Reading an antibody interface on a bacterial glutathione peroxidase

Target, a glutathione peroxidase from Pseudomonadota or possibly one domain of it: MTDTIPDRLSASPDSPYYNEELLSRGIGVRFKGEERTTVEEYCISEGWVRLAVGKTLDRRGRPMTIKVTGPVEVWIKDSEEDA

Starting antibody Fv: VH: QVQLVQSGAEVKKPGASVKVSCKASGYTISKGELSWVRQAPGQGLEWMGVIWYGHLTQYAQKLQGRVTMTTDTSTSTAYMELRSLRSDDTAVYYCARNLSSGMDVWGQGTTVTVSS VL: DIQMTQSPSSLSASVGDRVTITCRASEDVLNFLSWYQQKPGKAPKLLIYAADKLKTGVPSRFSGSGSGTDFTLTISSLQPEDFATYYCQQDLQTSTFGQGTKLEIK

This is the structural model for those sequences.
């Protein structure tokens, strides 16, 4: 079991930053002081997130996203998985 | 109580540089974002840039290359330096703390006058 | 940069009037939109953040609405102390302010 928060993590299976184990445990993200549940990718050290815009998918079936810069905090929601 | 106190008024000649300070109290200056905004006489607000984590920066495109924003965490002070000053840089310069996508605390403003 | 266009540039209204100021973004800014009030010689004051959230201590006659590209600030019953200039601001990527709306009390 890893408890280390990676610097960068993506919910897209096509991404080299994808990590199914961590994603299955639940990841909390606070961006610019607000907790957000629509984060598709984050990078703590570079200070950005990718946010899904609406329900639109690109030509490869992935959510359309926009990169937004600012302070990022991340935590693992251990033992909070909904059955 | 969060407070931002800025350095005093400056008079500069074209081609010079100015460095405005912004001393923060009541919070850790590297927590969240600190923005700089200016207002020329009789004009609207103009966003200049932002610094977060005490070192990551993003500047307005028109100022890219002329502006530098820094912090000194040991003194809880942020700085904005604008180089190669022109007469149209005459303005009141504000620092402001961002929280939850709004600038909730503002400094008192620093008047910079650029004249021959 | 994303351009923010406010309408109107100025208006006059009477105490008790309902006042509406609009702000249009050139691109989708989601809810990364704030409204400010500024009186002469003073720093701006935050009224609304995240498009529709009222800052603590701001009178409830102020409200914000909208998302994406079209946003509205409403003052439901204008008071004499509401004479000021109002600005919207987007901060999705970089940030930009609208050009301002000067509100004069008749």
């Amino acid at each position: 079991m890893t408890d280390t928060i990676p610097d960068r993590l993506s919910a897209s299976p096509d991404s080299p930053y994808y990590n199914e184990e961590l994603l299955s445990r639940g990841i909390g993200v606070r961006f610019k002081g607000e907790e957000r549940t629509t984060v598709e990718e984050y990078c703590i050290s570079e200070g950005w997130v990718r946010l899904a815009v609406g329900k639109t998918l690109d030509r490869r079936g992935r959510p359309m996203t926009i990169k937004v810069t600012g302070p990022v905090e991340v935590w693992i929601k251990d033992s909070e998985e909904d059955a | 109580q969060v407070q931002l106190v800025q350095s005093g008024a400056e008079v500069k000649k074209p081609g010079a540089s100015v460095k405005v300070s912004c001393k923060a109290s009541g919070y850790t200056i590297s927590k969240g974002e600190l923005s700089w905004v200016r207002q020329a006489p009789g004009q609207g607000l103009e966003w200049m840039g932002v610094i977060w984590y005490g070192h990551l920066t993003q500047y307005a495109q028109k100022l890219q290359g002329r502006v530098t924003m820094t912090t000194d965490t040991s003194t809880s002070t942020a700085y904005m330096e604008l180089r190669s000053l022109r007469s149209d840089d005459t303005a009141v310069y504000y620092c402001a703390r961002n929280l939850s996508s709004g600038m909730d605390v503002w400094g008192q403003g620093t008047t910079v006058t650029v004249s021959s | 940069d994303i351009q923010m266009t406010q309408s109107p540039s100025s208006l006059s209204a009477s105490v008790g009037d309902r006042v509406t100021i609009t702000c249009r973004a050139s691109e989708d800014v989601l809810n990364f939109l704030s409204w400010y009030q500024q009186k002469p010689g003073k720093a701006p004051k935050l009224l609304i953040y995240a498009a529709d959230k009222l800052k603590t201590g701001v009178p409830s006659r102020f409200s914000g609405s909208g998302s994406g590209t079209d946003f509205t600030l409403t003052i439901s019953s204008l008071q004499p102390e509401d004479f000021a200039t109002y600005y919207c601001q987007q901060d999705l990527q970089t940030s930009t302010f609208g050009q301002g709306t000067k509100l004069e009390i008749k």

The site spans strand residues Phe31, Gly47, Leu51, Ile66 to Thr69, Val72 and Glu73, and loop residues Lys32 to Glu34, Arg36, Ile44 to Glu46, Gly70 and Pro71. Antibody residues are marked VH or VL and numbered sequentially along each chain; unmarked residues are the target's.

Binding has not been measured; every structure and outcome here is a computed prediction. Each step makes two replacements in the template, the best design so far, and they are carried forward only if they improve on it.

Step 1. VH Ser100 shares a backbone hydrogen bond with Lys32, and framework residue VL Tyr49 grazes Glu34. Is the antibody predicted to bind better with VH Ser100→Gly and VL Tyr49→Phe? Result: No, far worse. No reliable pose emerges. Glycine may loosen CDR-H3, but the missing tyrosine hydroxyl could also matter.

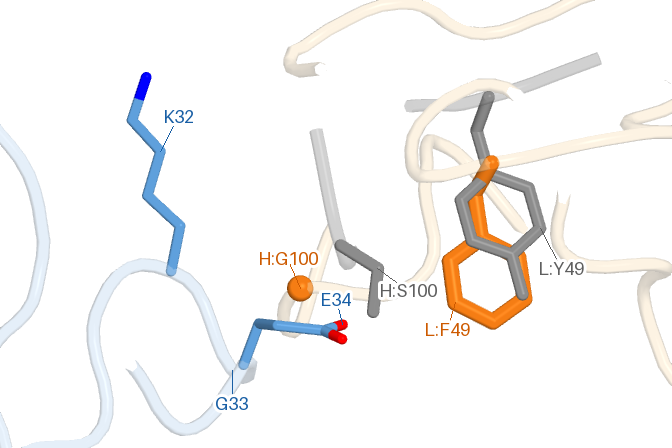
VH Ser100→Gly and VL Tyr49→Phe near Lys32, Gly33 and Glu34, with old side chains gray, new ones orange and target residues blue. Dashes in these pictures mark polar contacts in a single prediction; the text counts only contacts that most of the models share.

Step 2. VH Leu56 lightly touches Ser45 and Glu46, while VL Leu92 packs against Ile66 and Val68. Are VH Leu56→Tyr and VL Leu92→Glu bad news for predicted binding? Result: Yes, very bad news. The complex cannot be placed with confidence. A carboxylate probably suits that hydrophobic patch poorly, though the bulkier tyrosine may contribute.

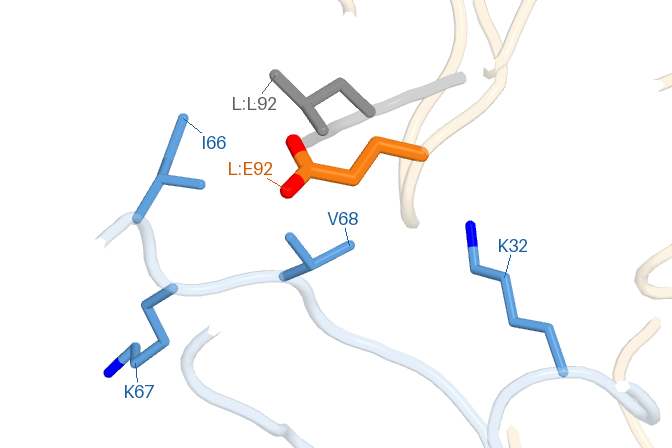
VL Leu92→Glu, overlaid on the template's pose, with Lys32, Ile66, Lys67 and Val68.

Step 3. VH Gln58 hydrogen-bonds to Thr69, and VL Asp91 holds Lys32 by a salt bridge and a backbone hydrogen bond. Do VH Gln58→Lys and VL Asp91→Glu weaken or strengthen modelled binding? Result: They strengthen it, and this design becomes the template. The lysine still bonds to Thr69, and the glutamate keeps the salt bridge without the backbone bond. Longer side chains may reach more comfortably, but the contacts do not explain the gain.

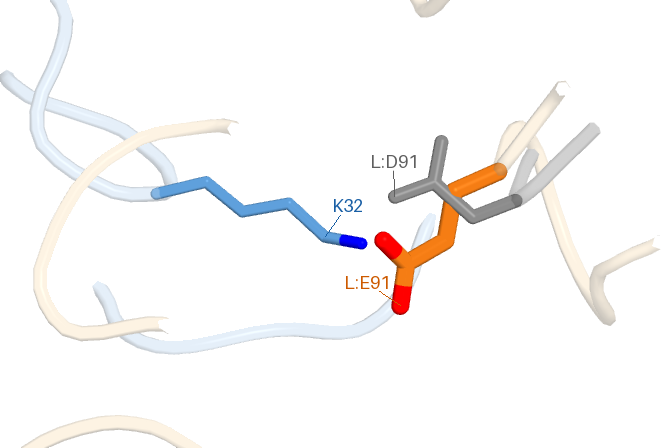
VL Asp91→Glu beside Lys32.

Step 4. VH Glu33 lies against Lys32 and Pro71, forming a salt bridge with the former, and VH Lys58 bonds to Thr69. How would you characterise predicted binding after VH Glu33→Asp and VH Lys58→Thr? Result: Greatly impaired, with no trustworthy pose. Both side chains are shorter, so either may fall short of its partners.

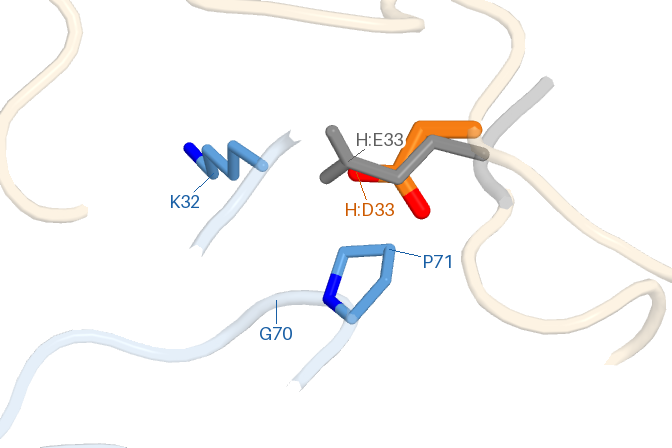
VH Glu33→Asp with Lys32, Gly70 and Pro71.

Step 5. VH Gly32 just brushes Pro71, and VH Trp52 covers Thr69, Gly70 and Pro71. True or false: VH Gly32→Asp and VH Trp52→Phe change predicted binding very little? Result: False; it improves, and both replacements enter the template. The aspartate makes no lasting contact, while the phenylalanine keeps Gly70 and Pro71 and trades Thr69 for Gly47. The smaller ring may fit this glycine-rich surface better, although the aspartate could help by shaping CDR-H1.

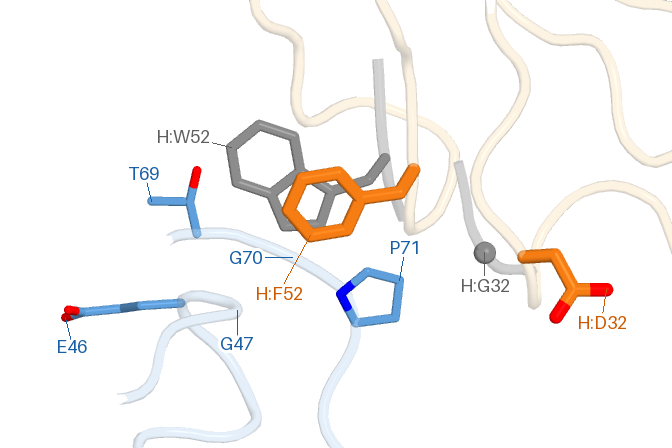
VH Trp52→Phe and VH Gly32→Asp with Glu46, Gly47, Thr69, Gly70 and Pro71.

Step 6. VH Phe52 rests on Gly47, Gly70 and Pro71, and VL Leu92 on Ile66 and Val68. Do VH Phe52→Ser and VL Leu92→Met leave modelled binding intact? Result: No, they impair it severely. The serine has no steady contact, the methionine reaches only Ile66, and VH Tyr53 loses its bond to Val72. Thinner packing at two hydrophobic patches is the likely cause.

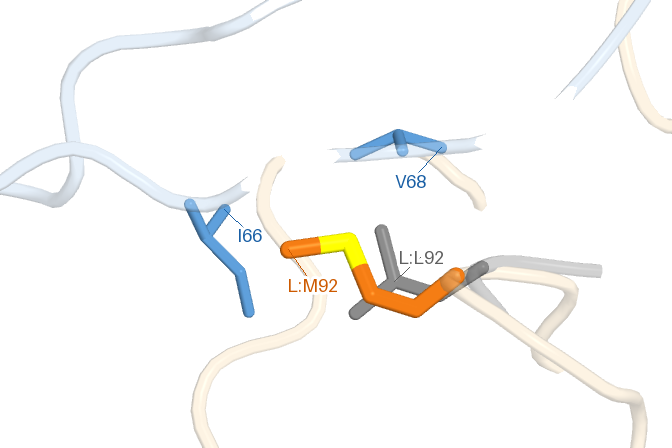
VL Leu92→Met with Ile66 and Val68.

Step 7. In this template VH Glu33 packs against Lys32 and Pro71, and VL Tyr49 against Glu34. Is binding expected to be better with VH Glu33→Tyr and VL Tyr49→Asn? Result: No, worse. The new tyrosine keeps both contacts and the asparagine hydrogen-bonds to Glu34, but VH Phe52 leaves Gly47. The added ring may crowd its neighbour, and a negative charge near Lys32 is gone.

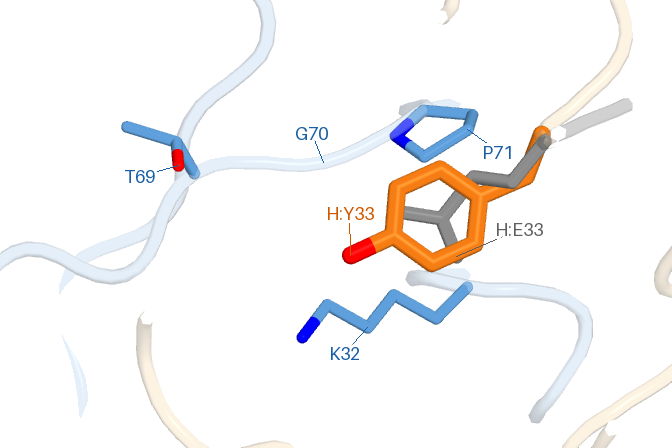
VH Glu33→Tyr with Lys32, Thr69, Gly70 and Pro71.

Step 8. VH Glu33 contacts Lys32 and Pro71, while VH Lys58 hydrogen-bonds twice to Thr69, once through its backbone, and sits near the like-charged Lys32. Are VH Glu33→Tyr and VH Lys58→Gln bad news for predicted binding? Result: Yes, bad news. The tyrosine gains a hydrogen bond to Lys32, but the glutamine merely packs on Thr69, and VH Tyr53 loses Gly47. Removing the charge repulsion apparently does not make up for these losses.

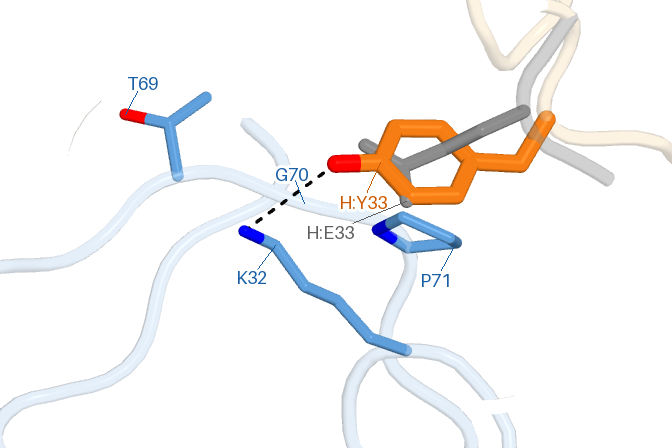
VH Glu33→Tyr beside Lys32 and the stretch from Thr69 to Pro71.

Step 9. VH Tyr53 hydrogen-bonds to the backbones of Ile44 and Val72 and packs against Gly47 and Pro71; VH Leu56 skims Ser45 and Glu46. Do VH Tyr53→Arg and VH Leu56→Ile weaken or strengthen computed binding? Result: They weaken it. The arginine bonds to the Ile44 and Ser45 backbones but gives up Val72 and the ring's packing, and VH Glu33 loses its contacts. The isoleucine stays peripheral. Hydrogen bonds alone seem not to replace the ring.

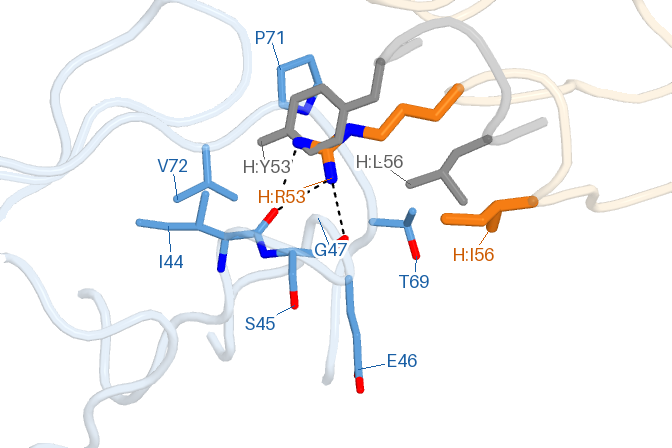
VH Tyr53→Arg and VH Leu56→Ile with Ile44 to Gly47, Thr69, Pro71 and Val72.

Step 10. VH Phe52 covers Gly47, Gly70 and Pro71, and VL Gln93 hydrogen-bonds to the Lys67 backbone. What is the predicted outcome of VH Phe52→Met and VL Gln93→Pro? Result: Greatly impaired binding. The methionine touches the same three residues, but the proline only grazes Lys67 and Thr69, and VH Lys58 loses its bond to the Thr69 backbone. Proline cannot donate a hydrogen bond and may distort CDR-L3; methionine may also pack less firmly than a ring.

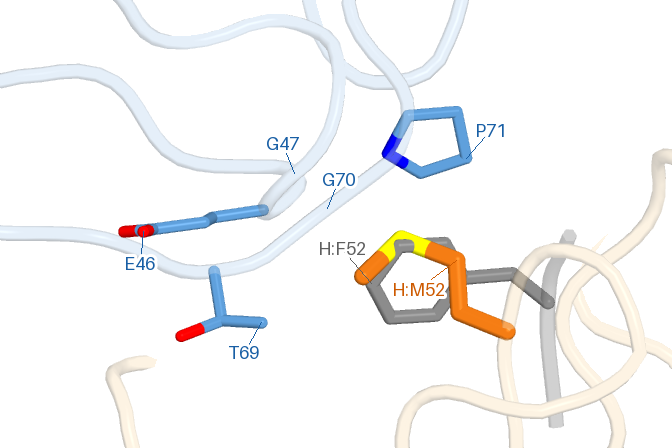
VH Phe52→Met with Glu46, Gly47, Thr69, Gly70 and Pro71.

Step 11. VH Ser101 and VL Glu91 each make a backbone hydrogen bond with Lys32. True or false: VH Ser101→Tyr and VL Glu91→Val change predicted binding very little? Result: True, so the template stays. The valine keeps its backbone bond. The tyrosine loses the serine's bond but packs against Lys32 and Glu34 and bonds to Arg36, while VL Tyr49 leaves Glu34. Gains and losses may cancel, and an acid at VL 91 looks dispensable in this pairing.

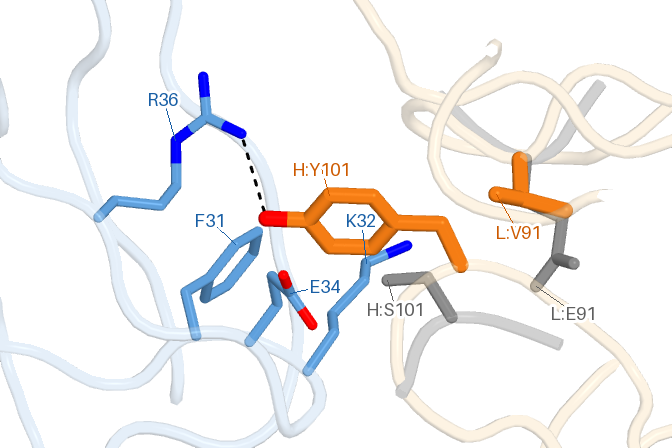
VH Ser101→Tyr and VL Glu91→Val with Phe31, Lys32, Glu34 and Arg36.

Step 12. VH Glu33 touches Lys32 and Pro71, whereas VH Met103 has no regular target contact. Do VH Glu33→Tyr and VH Met103→Leu leave modelled binding intact? Result: No, they impair it. The tyrosine adds Gly70 and the leucine stays off the target, but VH Lys58 loses its bond to the Thr69 backbone. Three setbacks with different partners suggest that tyrosine at VH 33 disturbs its neighbours, though it is never tested alone.

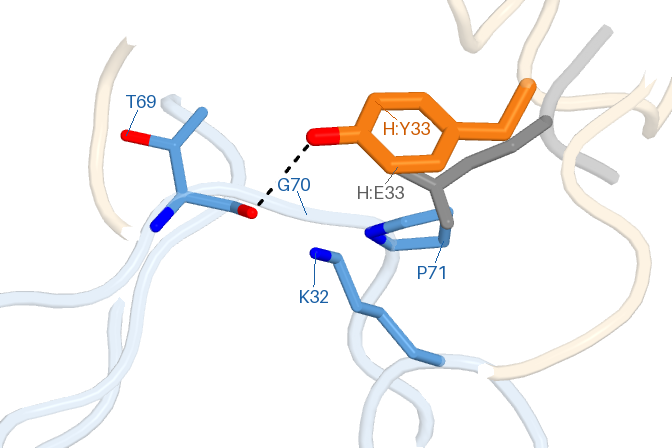
VH Glu33→Tyr among Lys32, Thr69, Gly70 and Pro71.

Step 13. VH Ser100 now only brushes Lys32, Gly33 and Glu34, while VL Phe32 packs against Phe31, Arg36 and Leu51. Is the antibody predicted to bind better with VH Ser100→Gly and VL Phe32→Leu? Result: No, far worse. The glycine remains marginal, and the leucine barely reaches Arg36 and Val68. Leucine probably cannot fill the ring's place, but glycine at VH 100 also features in the large drop of step 1.

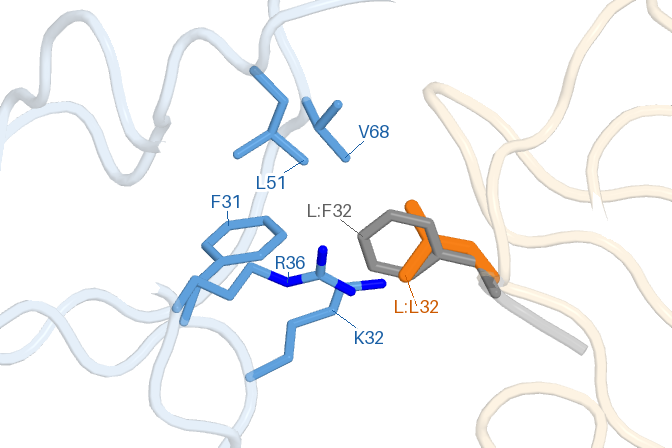
VL Phe32→Leu with Phe31, Lys32, Arg36, Leu51 and Val68.

Step 14. VH Tyr53 bonds to the Ile44 and Val72 backbones, and VL Asn31 hydrogen-bonds to Arg36. Are VH Tyr53→Phe and VL Asn31→Glu bad news for predicted binding? Result: Yes, very bad news. The glutamate forms a salt bridge with Arg36, but the phenylalanine retains only packing on Pro71, and VH Lys58 loses both bonds to Thr69. The missing hydroxyl probably costs more than the salt bridge supplies.

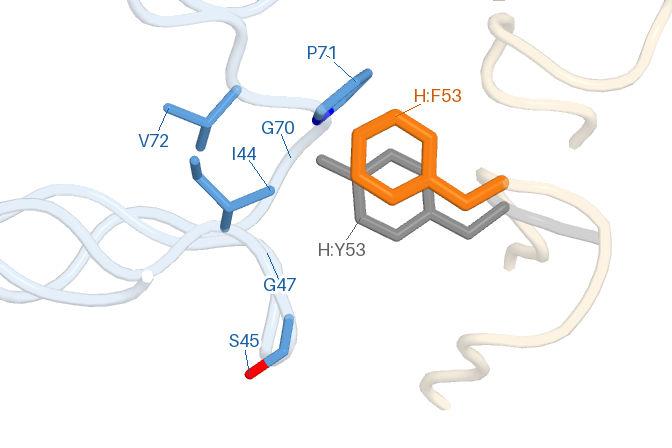
VH Tyr53→Phe with Ile44, Ser45, Gly47, Gly70, Pro71 and Val72.

Step 15. VH Tyr53 links Ile44, Gly47, Pro71 and Val72, while VH Ser100 skims Lys32 to Glu34. Do VH Tyr53→Phe and VH Ser100→Lys weaken or strengthen computed binding? Result: They weaken it greatly. The phenylalanine keeps only Gly47, the lysine makes slight contact, and VL Lys53 loses its salt bridge with Glu34. Suspicion again falls on the lost hydroxyl, though a positive charge near Lys32 may add to the cost.

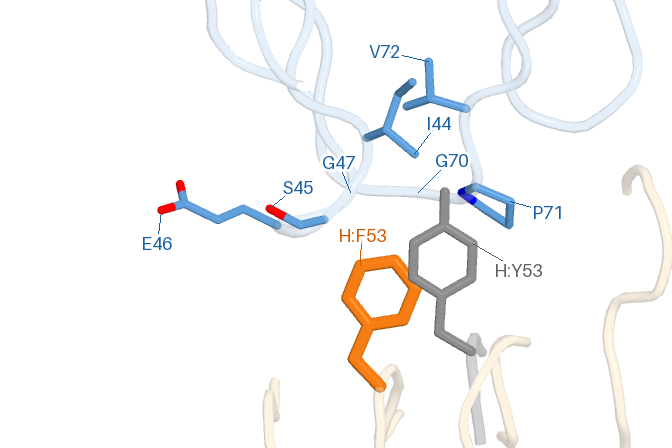
VH Tyr53→Phe with Ile44 to Gly47 and Gly70 to Val72.

Step 16. VH Phe52 lies on Gly47, Gly70 and Pro71, and VL Phe32 on Phe31, Arg36 and Leu51. How would you characterise predicted binding after VH Phe52→Tyr and VL Phe32→Leu? Result: Greatly impaired. The tyrosine preserves the packing and adds a bond to the Gly47 backbone, while the leucine again loses Phe31 and Leu51. The echo of step 13 points toward the leucine, without clearing the tyrosine.

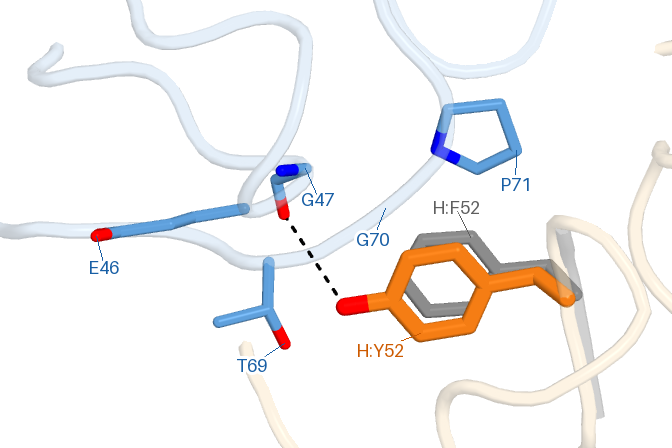
VH Phe52→Tyr with Glu46, Gly47, Thr69, Gly70 and Pro71.

Step 17. VH Phe52 contacts Gly47, Gly70 and Pro71, and VL Gln93 bonds to the Lys67 backbone. True or false: VH Phe52→Trp and VL Gln93→Ser change predicted binding very little? Result: False; it deteriorates. The tryptophan exchanges Gly47 for Thr69, the serine only grazes Thr69, and VH Lys58 loses its bond to that residue's backbone. Serine is probably too short to reach Lys67, and the larger ring may fit less well.

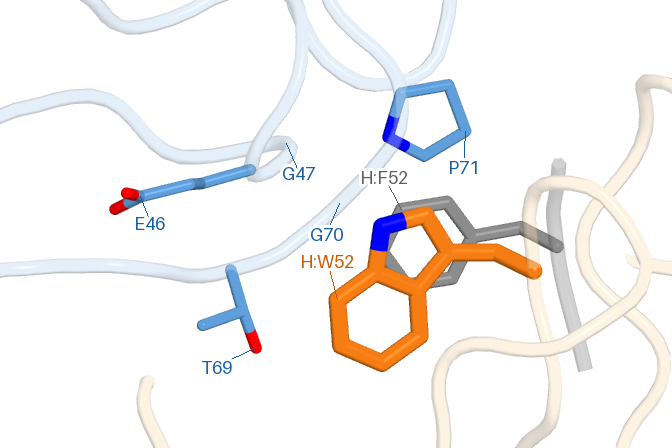
VH Phe52→Trp with Glu46, Gly47, Thr69, Gly70 and Pro71.

The best design is the template from step 5, carrying VH Gly32→Asp, VH Trp52→Phe, VH Gln58→Lys and VL Asp91→Glu. It is predicted to bind far better than the starting antibody, with moderate confidence in the modelled interface.

Final sequence: VH: QVQLVQSGAEVKKPGASVKVSCKASGYTISKDELSWVRQAPGQGLEWMGVIFYGHLTKYAQKLQGRVTMTTDTSTSTAYMELRSLRSDDTAVYYCARNLSSGMDVWGQGTTVTVSS VL: DIQMTQSPSSLSASVGDRVTITCRASEDVLNFLSWYQQKPGKAPKLLIYAADKLKTGVPSRFSGSGSGTDFTLTISSLQPEDFATYYCQQELQTSTFGQGTKLEIK

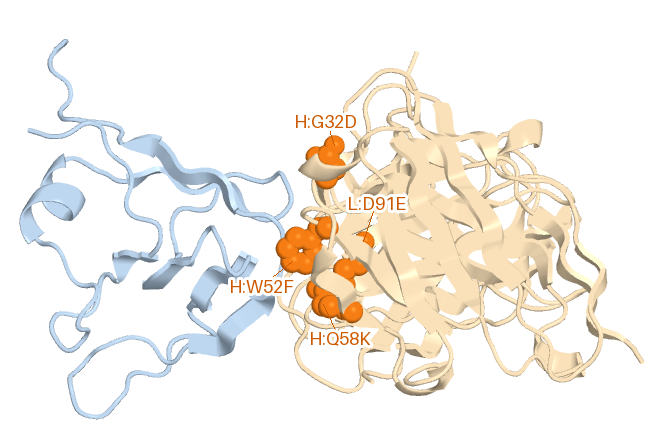
The whole final complex, with the target pale blue, the antibody pale orange and side chains that differ from the start as orange spheres.

What does this target want? Because replacements come in pairs, each preference is an inference. The predictions favor phenylalanine at VH 52 over Gly47, Gly70 and Pro71, and tyrosine at VH 53, whose hydroxyl reaches the Ile44 and Val72 backbones. They also favor phenylalanine at VL 32 against Phe31, Arg36 and Leu51, and leucine at VL 92 on Ile66 and Val68.

Around this packing, they favor long polar side chains: glutamate at VH 33 beside Lys32, lysine at VH 58 for Thr69, and glutamine at VL 93 for the Lys67 backbone. Lys32 also takes backbone bonds from VH 101 and VL 91, where side chains appear freer to vary.

The predictions argue against shortening those polar side chains, giving up the aromatic rings or the VH 53 hydroxyl, and placing tyrosine at VH 33, glycine or lysine at VH 100, or a negative charge at VL 92.